The target was 5-hydroxyisourate hydrolase from Chironomini.

Target sequence: MSNKLPLSTHVLDTTVGQPGKNMKIKLFKSKDNYWASSSTSFVTDENGRFGEFLKIDDEVCGTYKLKFEVEEYFKSQEKECLYPFVEIVFKISSSNEHYHIPLIITPYSYSTYRGS

Starting nanobody (numbered sequentially, like the target): EVQLLESGGGLVQPGGSLRLSCAASGRTFGFFRMAWFRQAPGKERELVSEIYDDGITDYADSVKGRFTISRDNSKNTLYLQMNSLKPEDTAVYYCNALLLVNLKIFEYWGQGTLVTVSS

The two are predicted to dock like this:
Amino acid sequence: MSNKLPLSTHVLDTTVGQPGKNMKIKLFKSKDNYWASSSTSFVTDENGRFGEFLKIDDEVCGTYKLKFEVEEYFKSQEKECLYPFVEIVFKISSSNEHYHIPLIITPYSYSTYRGS
Amino acid sequence: EVQLLESGGGLVQPGGSLRLSCAASGRTFGFFRMAWFRQAPGKERELVSEIYDDGITDYADSVKGRFTISRDNSKNTLYLQMNSLKPEDTAVYYCNALLLVNLKIFEYWGQGTLVTVSS
């Protein structure tokens, strides 16, 4: 029970099969069909991972959006990218589950799924 | 506590222009999603325009091309430039802010400023 944090991600850059490290991510929570922006900006670690978006809290359920700054990421590698950013909208429906929302990215494609 | 104060409302002829301002207190203005709402007599409050901390904007269809939302984070101020005003734009205009802190959404409203468009 050492890891109870509600939300994590993993960015995999499948262009070269490497972690998407140092990628900036913004978190949003929905209110009445509008987005409230987090005052905190997040960055993936050397393994392309981040898991400290949200604290354990009774109010964790809701609709969230992660905004991945993929263009800036590829620009740092002198690569052009089709996407200015990638946004993934998802629901957290249980306060006692972990939600893993990975991003698999190249300059011209991306995918996501619910992981574990 | 964040406080929002609107100004710039008034009486204007159809086809005229007004610029609304919303001064915000506090150090977190640059992180807010800011918006203008309006409420006409006998109608529900509706979104007019919004602007996010990264500058992305959106507009209600009824005001697209006529209204421009902007923000100046150094002055903690939100603006709405309203051009080509119509009688249908008559309403009380409200400044609104949303911020996410530790899973809680904080929402702030101004007291409103009246805009009247009539000849």

All structures and binding effects described here were predicted by a model, and none is an experimental measurement.

The first mutant carried serine in place of Phe31, a CDR1 residue that lay against target Ser39. Its predicted recognition of the target was improved over the starting design. Ser31 kept the contact and added a hydrogen bond to the Ser39 backbone, suggesting that a small hydroxyl group suited this polar loop better than a phenyl ring. This mutant became the template, the design on which further replacements were made.

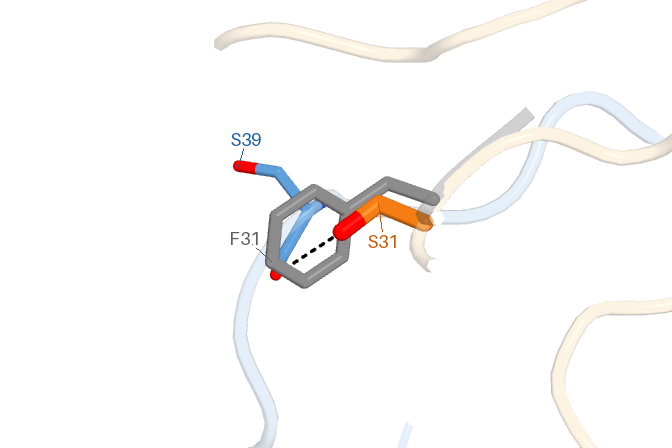
Serine in place of Phe31 beside target Ser39, with the old side chain gray, the new one orange and target residues blue. Each close-up shows one of several predicted models, with close polar atoms joined by dashes; a bond that most other predictions lack is treated as absent in the text.

The next mutant combined asparagine in place of Phe32 (CDR1) with lysine in place of Leu103 (CDR3). Phe32 had no stable target contact, whereas Leu103 touched target Leu54, Asp57 and Val60 and hydrogen-bonded through its backbone to Lys29. The predicted effect on binding was strongly detrimental, and the template was kept. No reliable complex was obtained. Lost nonpolar contact at 103 or an altered CDR1 conformation could have been responsible.

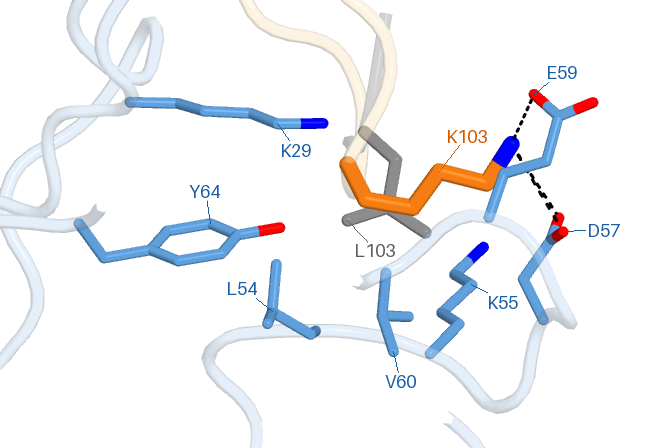
Lysine in place of Leu103, with target Lys29, Leu54, Asp57 and Val60.

Isoleucine in place of Leu100 was then paired with arginine in place of Leu103. Leu100, also in CDR3, contacted target Leu27, Phe28, Lys29, Ala36 and Ser38 and formed a backbone-to-backbone hydrogen bond with Ser37. Given these replacements, the model expected greatly diminished binding. It could not place the nanobody with confidence. Two extensively engaged leucines had changed together, so their contributions could not be separated.

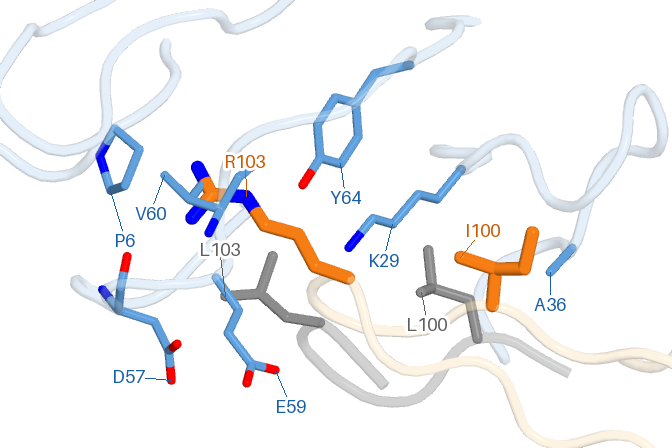
Isoleucine in place of Leu100 and arginine in place of Leu103, overlaid on the template pose near target Lys29, Ala36, Asp57 and Val60.

Another mutant had isoleucine in place of Leu99, a CDR3 residue touching only target Ser39. The replacement left predicted binding essentially unchanged and was not adopted. Ile99 still met Ser39, although the contacts of binder Leu47 with target Tyr34 and of binder Leu100 with target Phe28 were lost. Position 99 appeared to tolerate a change in branching.

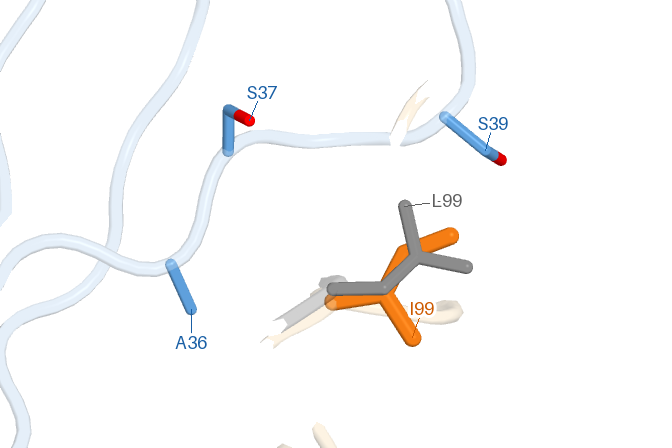
Isoleucine in place of Leu99, with target Ala36, Ser37 and Ser39.

Aspartate was introduced in place of Leu98, which rested against target Lys31 and Ala36 from CDR3. In this mutant, predicted recognition was far poorer than in the template, and no dependable binding pose emerged. Although a lysine was nearby, the cost of removing a nonpolar contact and desolvating a carboxylate beside Ala36 probably outweighed any charge attraction.

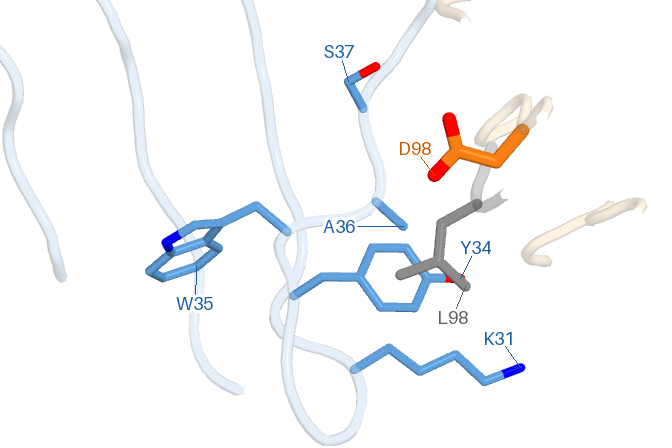
Aspartate in place of Leu98, with target Lys31, Tyr34 and Ala36.

Glutamate in place of Leu98 was tested together with phenylalanine in place of Leu100, altering both leucines that touched target Ala36. The computed effect on binding was severely detrimental. The position of the nanobody was again uncertain. The result was consistent with poor tolerance of an acid at 98, but the rigid ring at 100 could also have contributed.

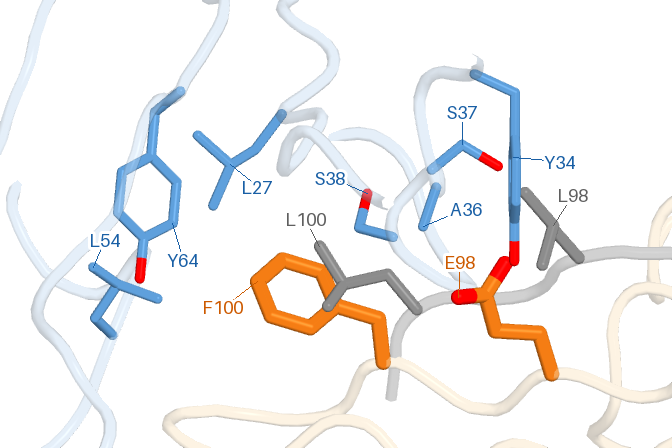
Glutamate in place of Leu98 and phenylalanine in place of Leu100, with target Leu27, Tyr34, Ala36 and Ser38.

In CDR2, arginine was put in place of Asp53, which formed a salt bridge with target Lys26. The model expected sharply diminished binding and gave no credible arrangement of the complex. Reversing the charge would have exchanged attraction to Lys26 for repulsion while adding bulk, a likely explanation for the loss.

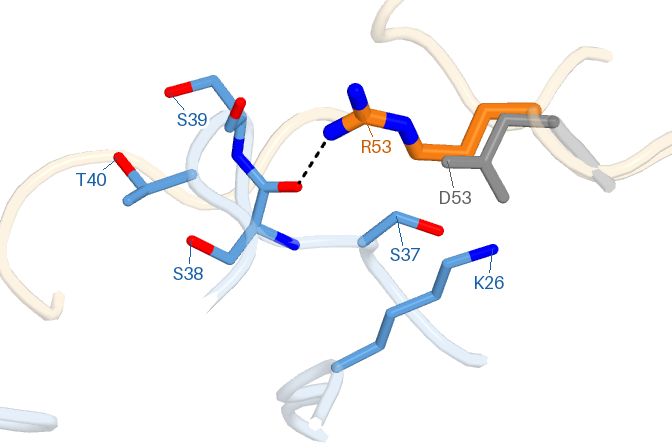
Arginine in place of Asp53, with target Lys26, Ser38 and Ser39.

The following mutant carried glutamine in place of Leu100 and asparagine in place of Leu103. Between them, these leucines covered target residues 27 to 29, Ala36, Ser38, Leu54, Asp57 and Val60. The pair was predicted to weaken binding greatly, and no well-defined complex resulted. Polar amides were presumably poor substitutes for the nonpolar surface removed, although neither was isolated here.

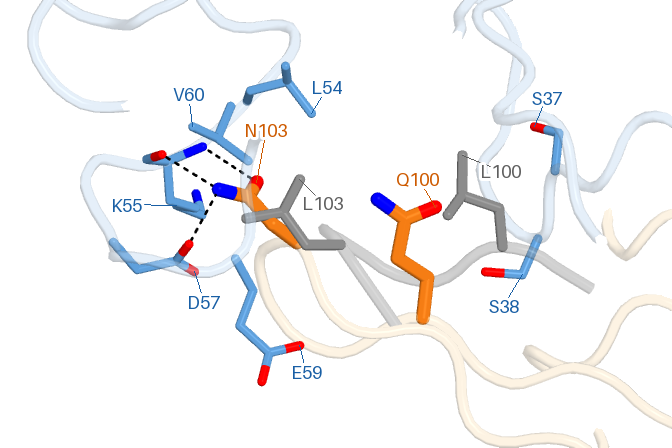
Glutamine in place of Leu100 and asparagine in place of Leu103, with target Ser37, Ser38, Leu54, Asp57 and Val60.

Isoleucine in place of Leu100 was next examined alone, at the site where leucine met target residues 27 to 29 and 36 to 38. Predicted recognition was much poorer than in the template, with no trustworthy pose. Because the two residues are hydrophobic isomers, this pointed to shape: branching at the beta carbon may have disturbed the fit or the backbone bond to target Ser37. This replacement alone could have accounted for the earlier result with Arg103.

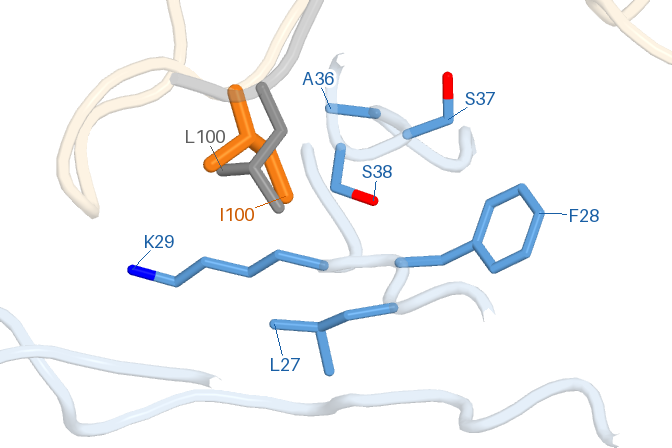
Isoleucine in place of Leu100, with target Leu27, Phe28, Lys29, Ala36 and Ser37.

One mutant placed isoleucine at two positions, in place of Ser31 and of Asp53. Ser31 had hydrogen-bonded to the backbone of target Ser39, and Asp53 had paired with target Lys26. The modelled effect on binding was detrimental, and the template was retained. Ile31 touched Ser39 without the hydrogen bond, and Ile53 only grazed target Ser38 and Ser39. Binder Asp54 took up the salt bridge to Lys26 and binder Asn102 reached target Lys55, while binder Ile56 and Leu100 lost contact with target Phe85 and Ser38, respectively. The new contacts apparently did not offset the losses.

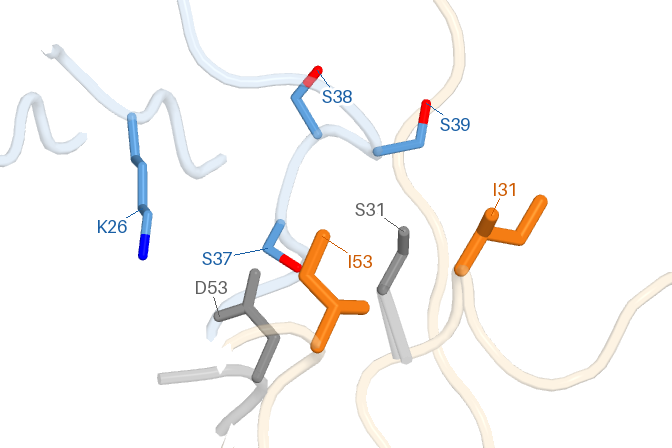
Isoleucine in place of both Ser31 and Asp53, with target Lys26, Ser38 and Ser39.

Tyrosine was then introduced in place of Leu103, whose side chain touched target Leu54, Asp57 and Val60. Given this replacement, the model expected greatly improved binding. Tyr103 kept the backbone hydrogen bond to target Lys29, lay against Asp57, Glu59 and Val60, and added a hydrogen bond to Asp57. Binder Asn102 gained packing and a hydrogen bond with target Lys55, and binder Leu100 gained packing with target Ser37. A ring bearing a hydrogen-bond donor probably suited this partly acidic, partly nonpolar loop. The mutant, carrying Ser31 and Tyr103, became the template.

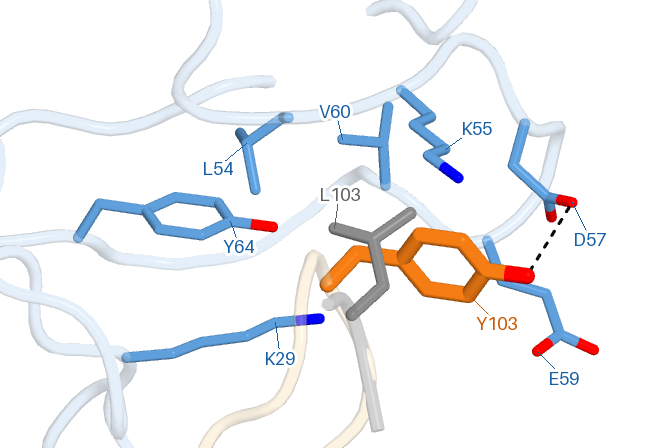
Tyrosine in place of Leu103, with target Lys29, Asp57, Glu59 and Val60.

The next mutant had tyrosine in place of Leu100, which now touched target residues 27 to 29 and 36 to 38 and made backbone hydrogen bonds with both Ser37 and Ser39. The replacement weakened predicted binding and was discarded. Tyr100 kept the Ser37 bond but lost the Ser39 bond and the packing against Phe28 and Ser37. Binder Tyr103 gained contact with target Leu54 and Lys55 but lost its bond to Lys29, and binder Asn102 disengaged from Lys55. The larger ring seemed to be accommodated only by rearranging CDR3.

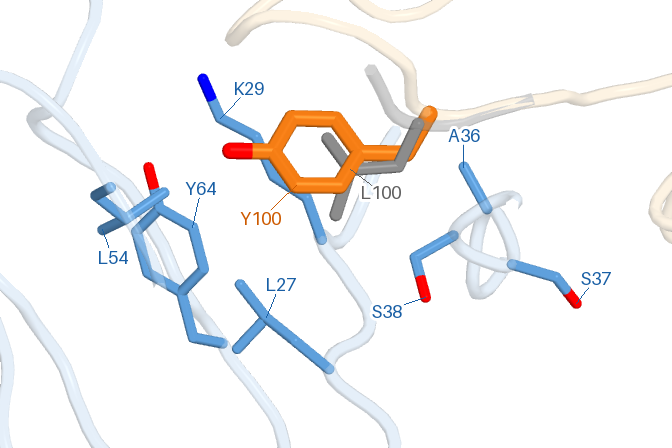
Tyrosine in place of Leu100, with target Leu27, Lys29, Ala36, Ser37 and Ser38.

Tyrosine in place of Arg33 was combined with arginine in place of Tyr103. Arg33, in CDR1, lay against target Tyr34, and Tyr103 hydrogen-bonded to target Lys29 and Asp57. Predicted recognition was far poorer than in the template, and the complex could not be modelled reliably. The acidic target loop might have been expected to welcome arginine, but loss of the ring at 103, the change at 33, or both evidently mattered more.

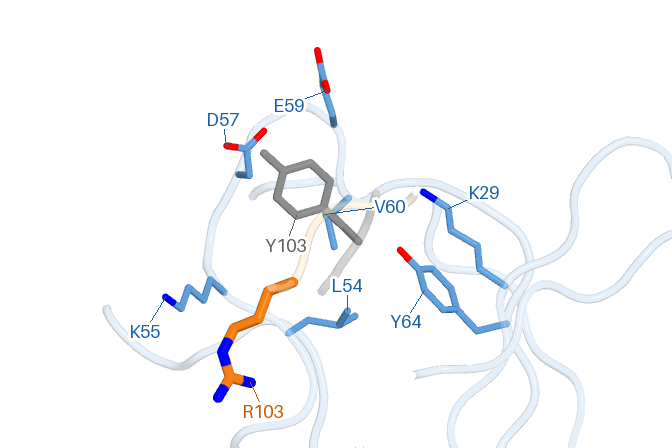
Arginine in place of Tyr103, overlaid on the template pose near target Lys29, Asp57, Glu59 and Val60.

Serine was tested in place of Leu99, whose sole partner remained target Ser39. The predicted effect on binding was about neutral, and leucine was kept. Ser99 made only marginal contact with target Ala36 and Ser37, and binder Leu100 lost its backbone bond to Ser39. Together with the isoleucine result, this suggested that the side chain at 99 contributed little.

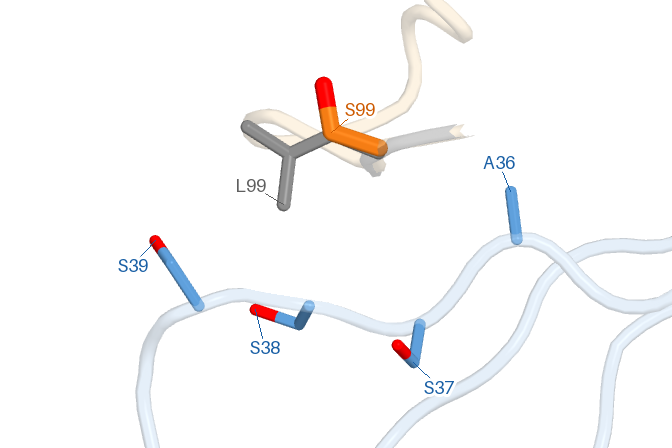
Serine in place of Leu99, with target Ala36, Ser37 and Ser39.

Asparagine was put in place of Leu100, amid its contacts with target Leu27, Phe28, Lys29 and Ala36. The model expected much diminished binding and found no convincing pose. Asparagine branches at the same carbon as leucine, so a similar outline was apparently insufficient without nonpolar character.

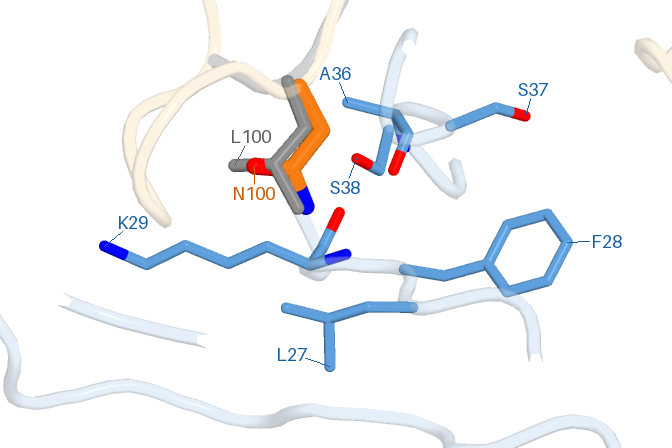
Asparagine in place of Leu100, overlaid on the template pose near target Leu27, Phe28, Lys29 and Ala36.

A further mutant carried lysine in place of Leu100, facing the same target residues. This replacement was predicted to weaken binding severely, and the binding mode was left undetermined. A positive charge would probably have been costly to bury among nonpolar groups and close to target Lys29.

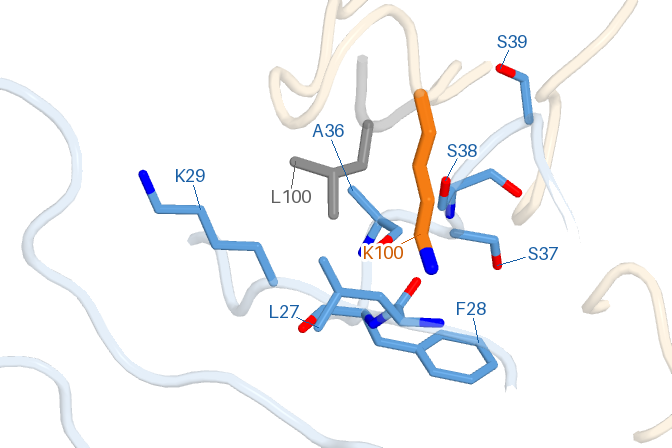
Lysine in place of Leu100, overlaid on the template pose near target Leu27, Phe28, Lys29 and Ala36.

Threonine in place of Asp53, the partner of target Lys26, was paired with isoleucine in place of Leu100, the residue spanning target Leu27 and Ala36. Computed recognition was far poorer than in the template, and no reliable complex was produced. Ile100 alone had behaved similarly in the previous template, so the effect of Thr53 could not be judged.

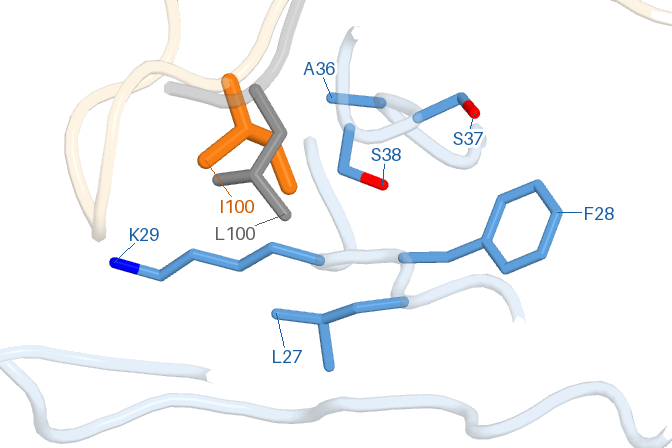
Isoleucine in place of Leu100, with target Leu27, Lys29, Ala36 and Ser37.

Histidine was introduced in place of Asn102, a CDR3 residue that rested on target Lys55 and hydrogen-bonded to its backbone. The predicted effect on binding was detrimental, and asparagine was kept. His102 still touched Lys55 but made no hydrogen bond, and binder Leu100 lost its bond to target Ser39. The imidazole probably could not reproduce the geometry of the smaller amide.

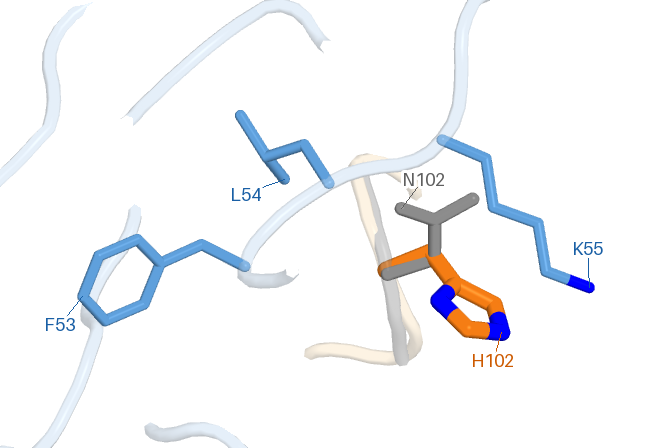
Histidine in place of Asn102, with target Phe53, Leu54 and Lys55.

In CDR2, methionine in place of Tyr52 was combined with leucine in place of Ile56. Tyr52 lay against target Trp35 and hydrogen-bonded to its backbone, while Ile56 had no persistent contact in this template. Given these replacements, the model expected improved binding, and both were adopted. Met52 gave up the Trp35 interactions and packed against target Phe28, whereas Leu56 made no stable contact. A flexible thioether can fit well against an aromatic ring, but the contacts did not clearly explain the gain, and neither replacement was tested alone.

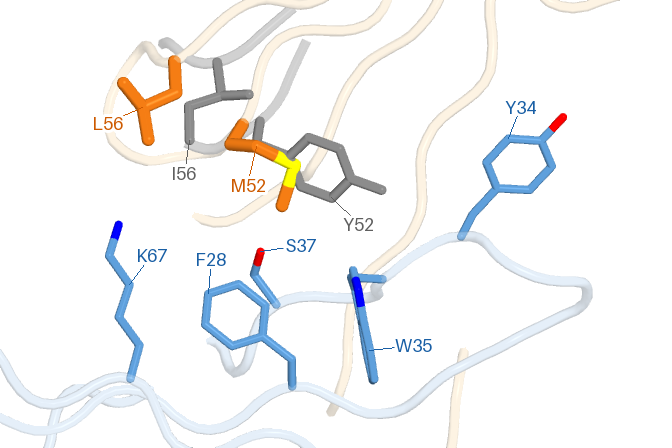
Methionine in place of Tyr52 and leucine in place of Ile56, with target Phe28, Tyr34 and Trp35.

This mutant was the best design overall, carrying Ser31, Met52, Leu56 and Tyr103. Its interface was modelled with confidence, and its predicted binding was far better than that of the starting nanobody.

Final sequence: EVQLLESGGGLVQPGGSLRLSCAASGRTFGSFRMAWFRQAPGKERELVSEIMDDGLTDYADSVKGRFTISRDNSKNTLYLQMNSLKPEDTAVYYCNALLLVNYKIFEYWGQGTLVTVSS

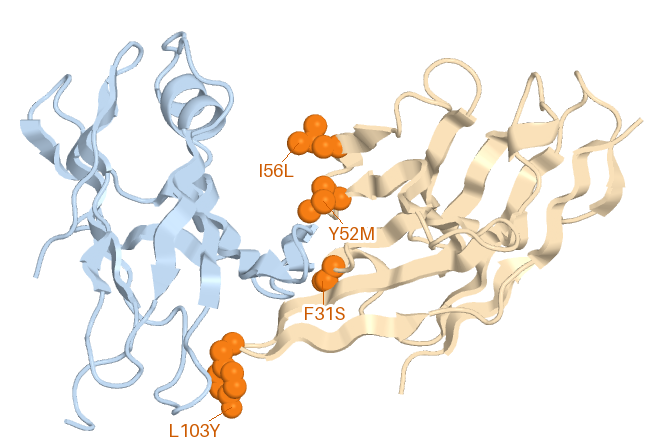
The final complex, with the target pale blue, the binder pale orange and side chains that differ from the start shown as orange spheres.

For this target, the predictions favored an interface carried mainly by CDR3. Binder position 100 called for leucine, packed against target residues 27 to 29 and 36 to 38 with backbone bonds to Ser37 and Ser39; beta-branched, aromatic, polar and charged alternatives all fared worse. Binder position 103 favored tyrosine, which covered target Val60 and hydrogen-bonded to Asp57. Asparagine was preferred to histidine at 102, beside target Lys55, and leucine to an acid at 98, over target Ala36. Position 99 was permissive.

Outside CDR3, the predictions favored aspartate at binder position 53, opposite target Lys26, and serine over phenylalanine at 31, although its hydrogen bond to target Ser39 was absent from the final model. Met52 and Leu56 were favored as a pair. Binder Arg33, Phe37 and Leu47 against target Tyr34, Ile105 against Lys29, Lys31 and Ala36, and the salt bridges from Asp54 to target Lys67 and from Glu107 to target Lys31 completed the interface, but were not tested individually. The changes the predictions most clearly argued against were any of the tested departures from Leu100, a negative charge at 98 and a positive charge at 53. Lysine, arginine and asparagine at 103 also appeared only in poorly performing mutants, though always alongside a second replacement.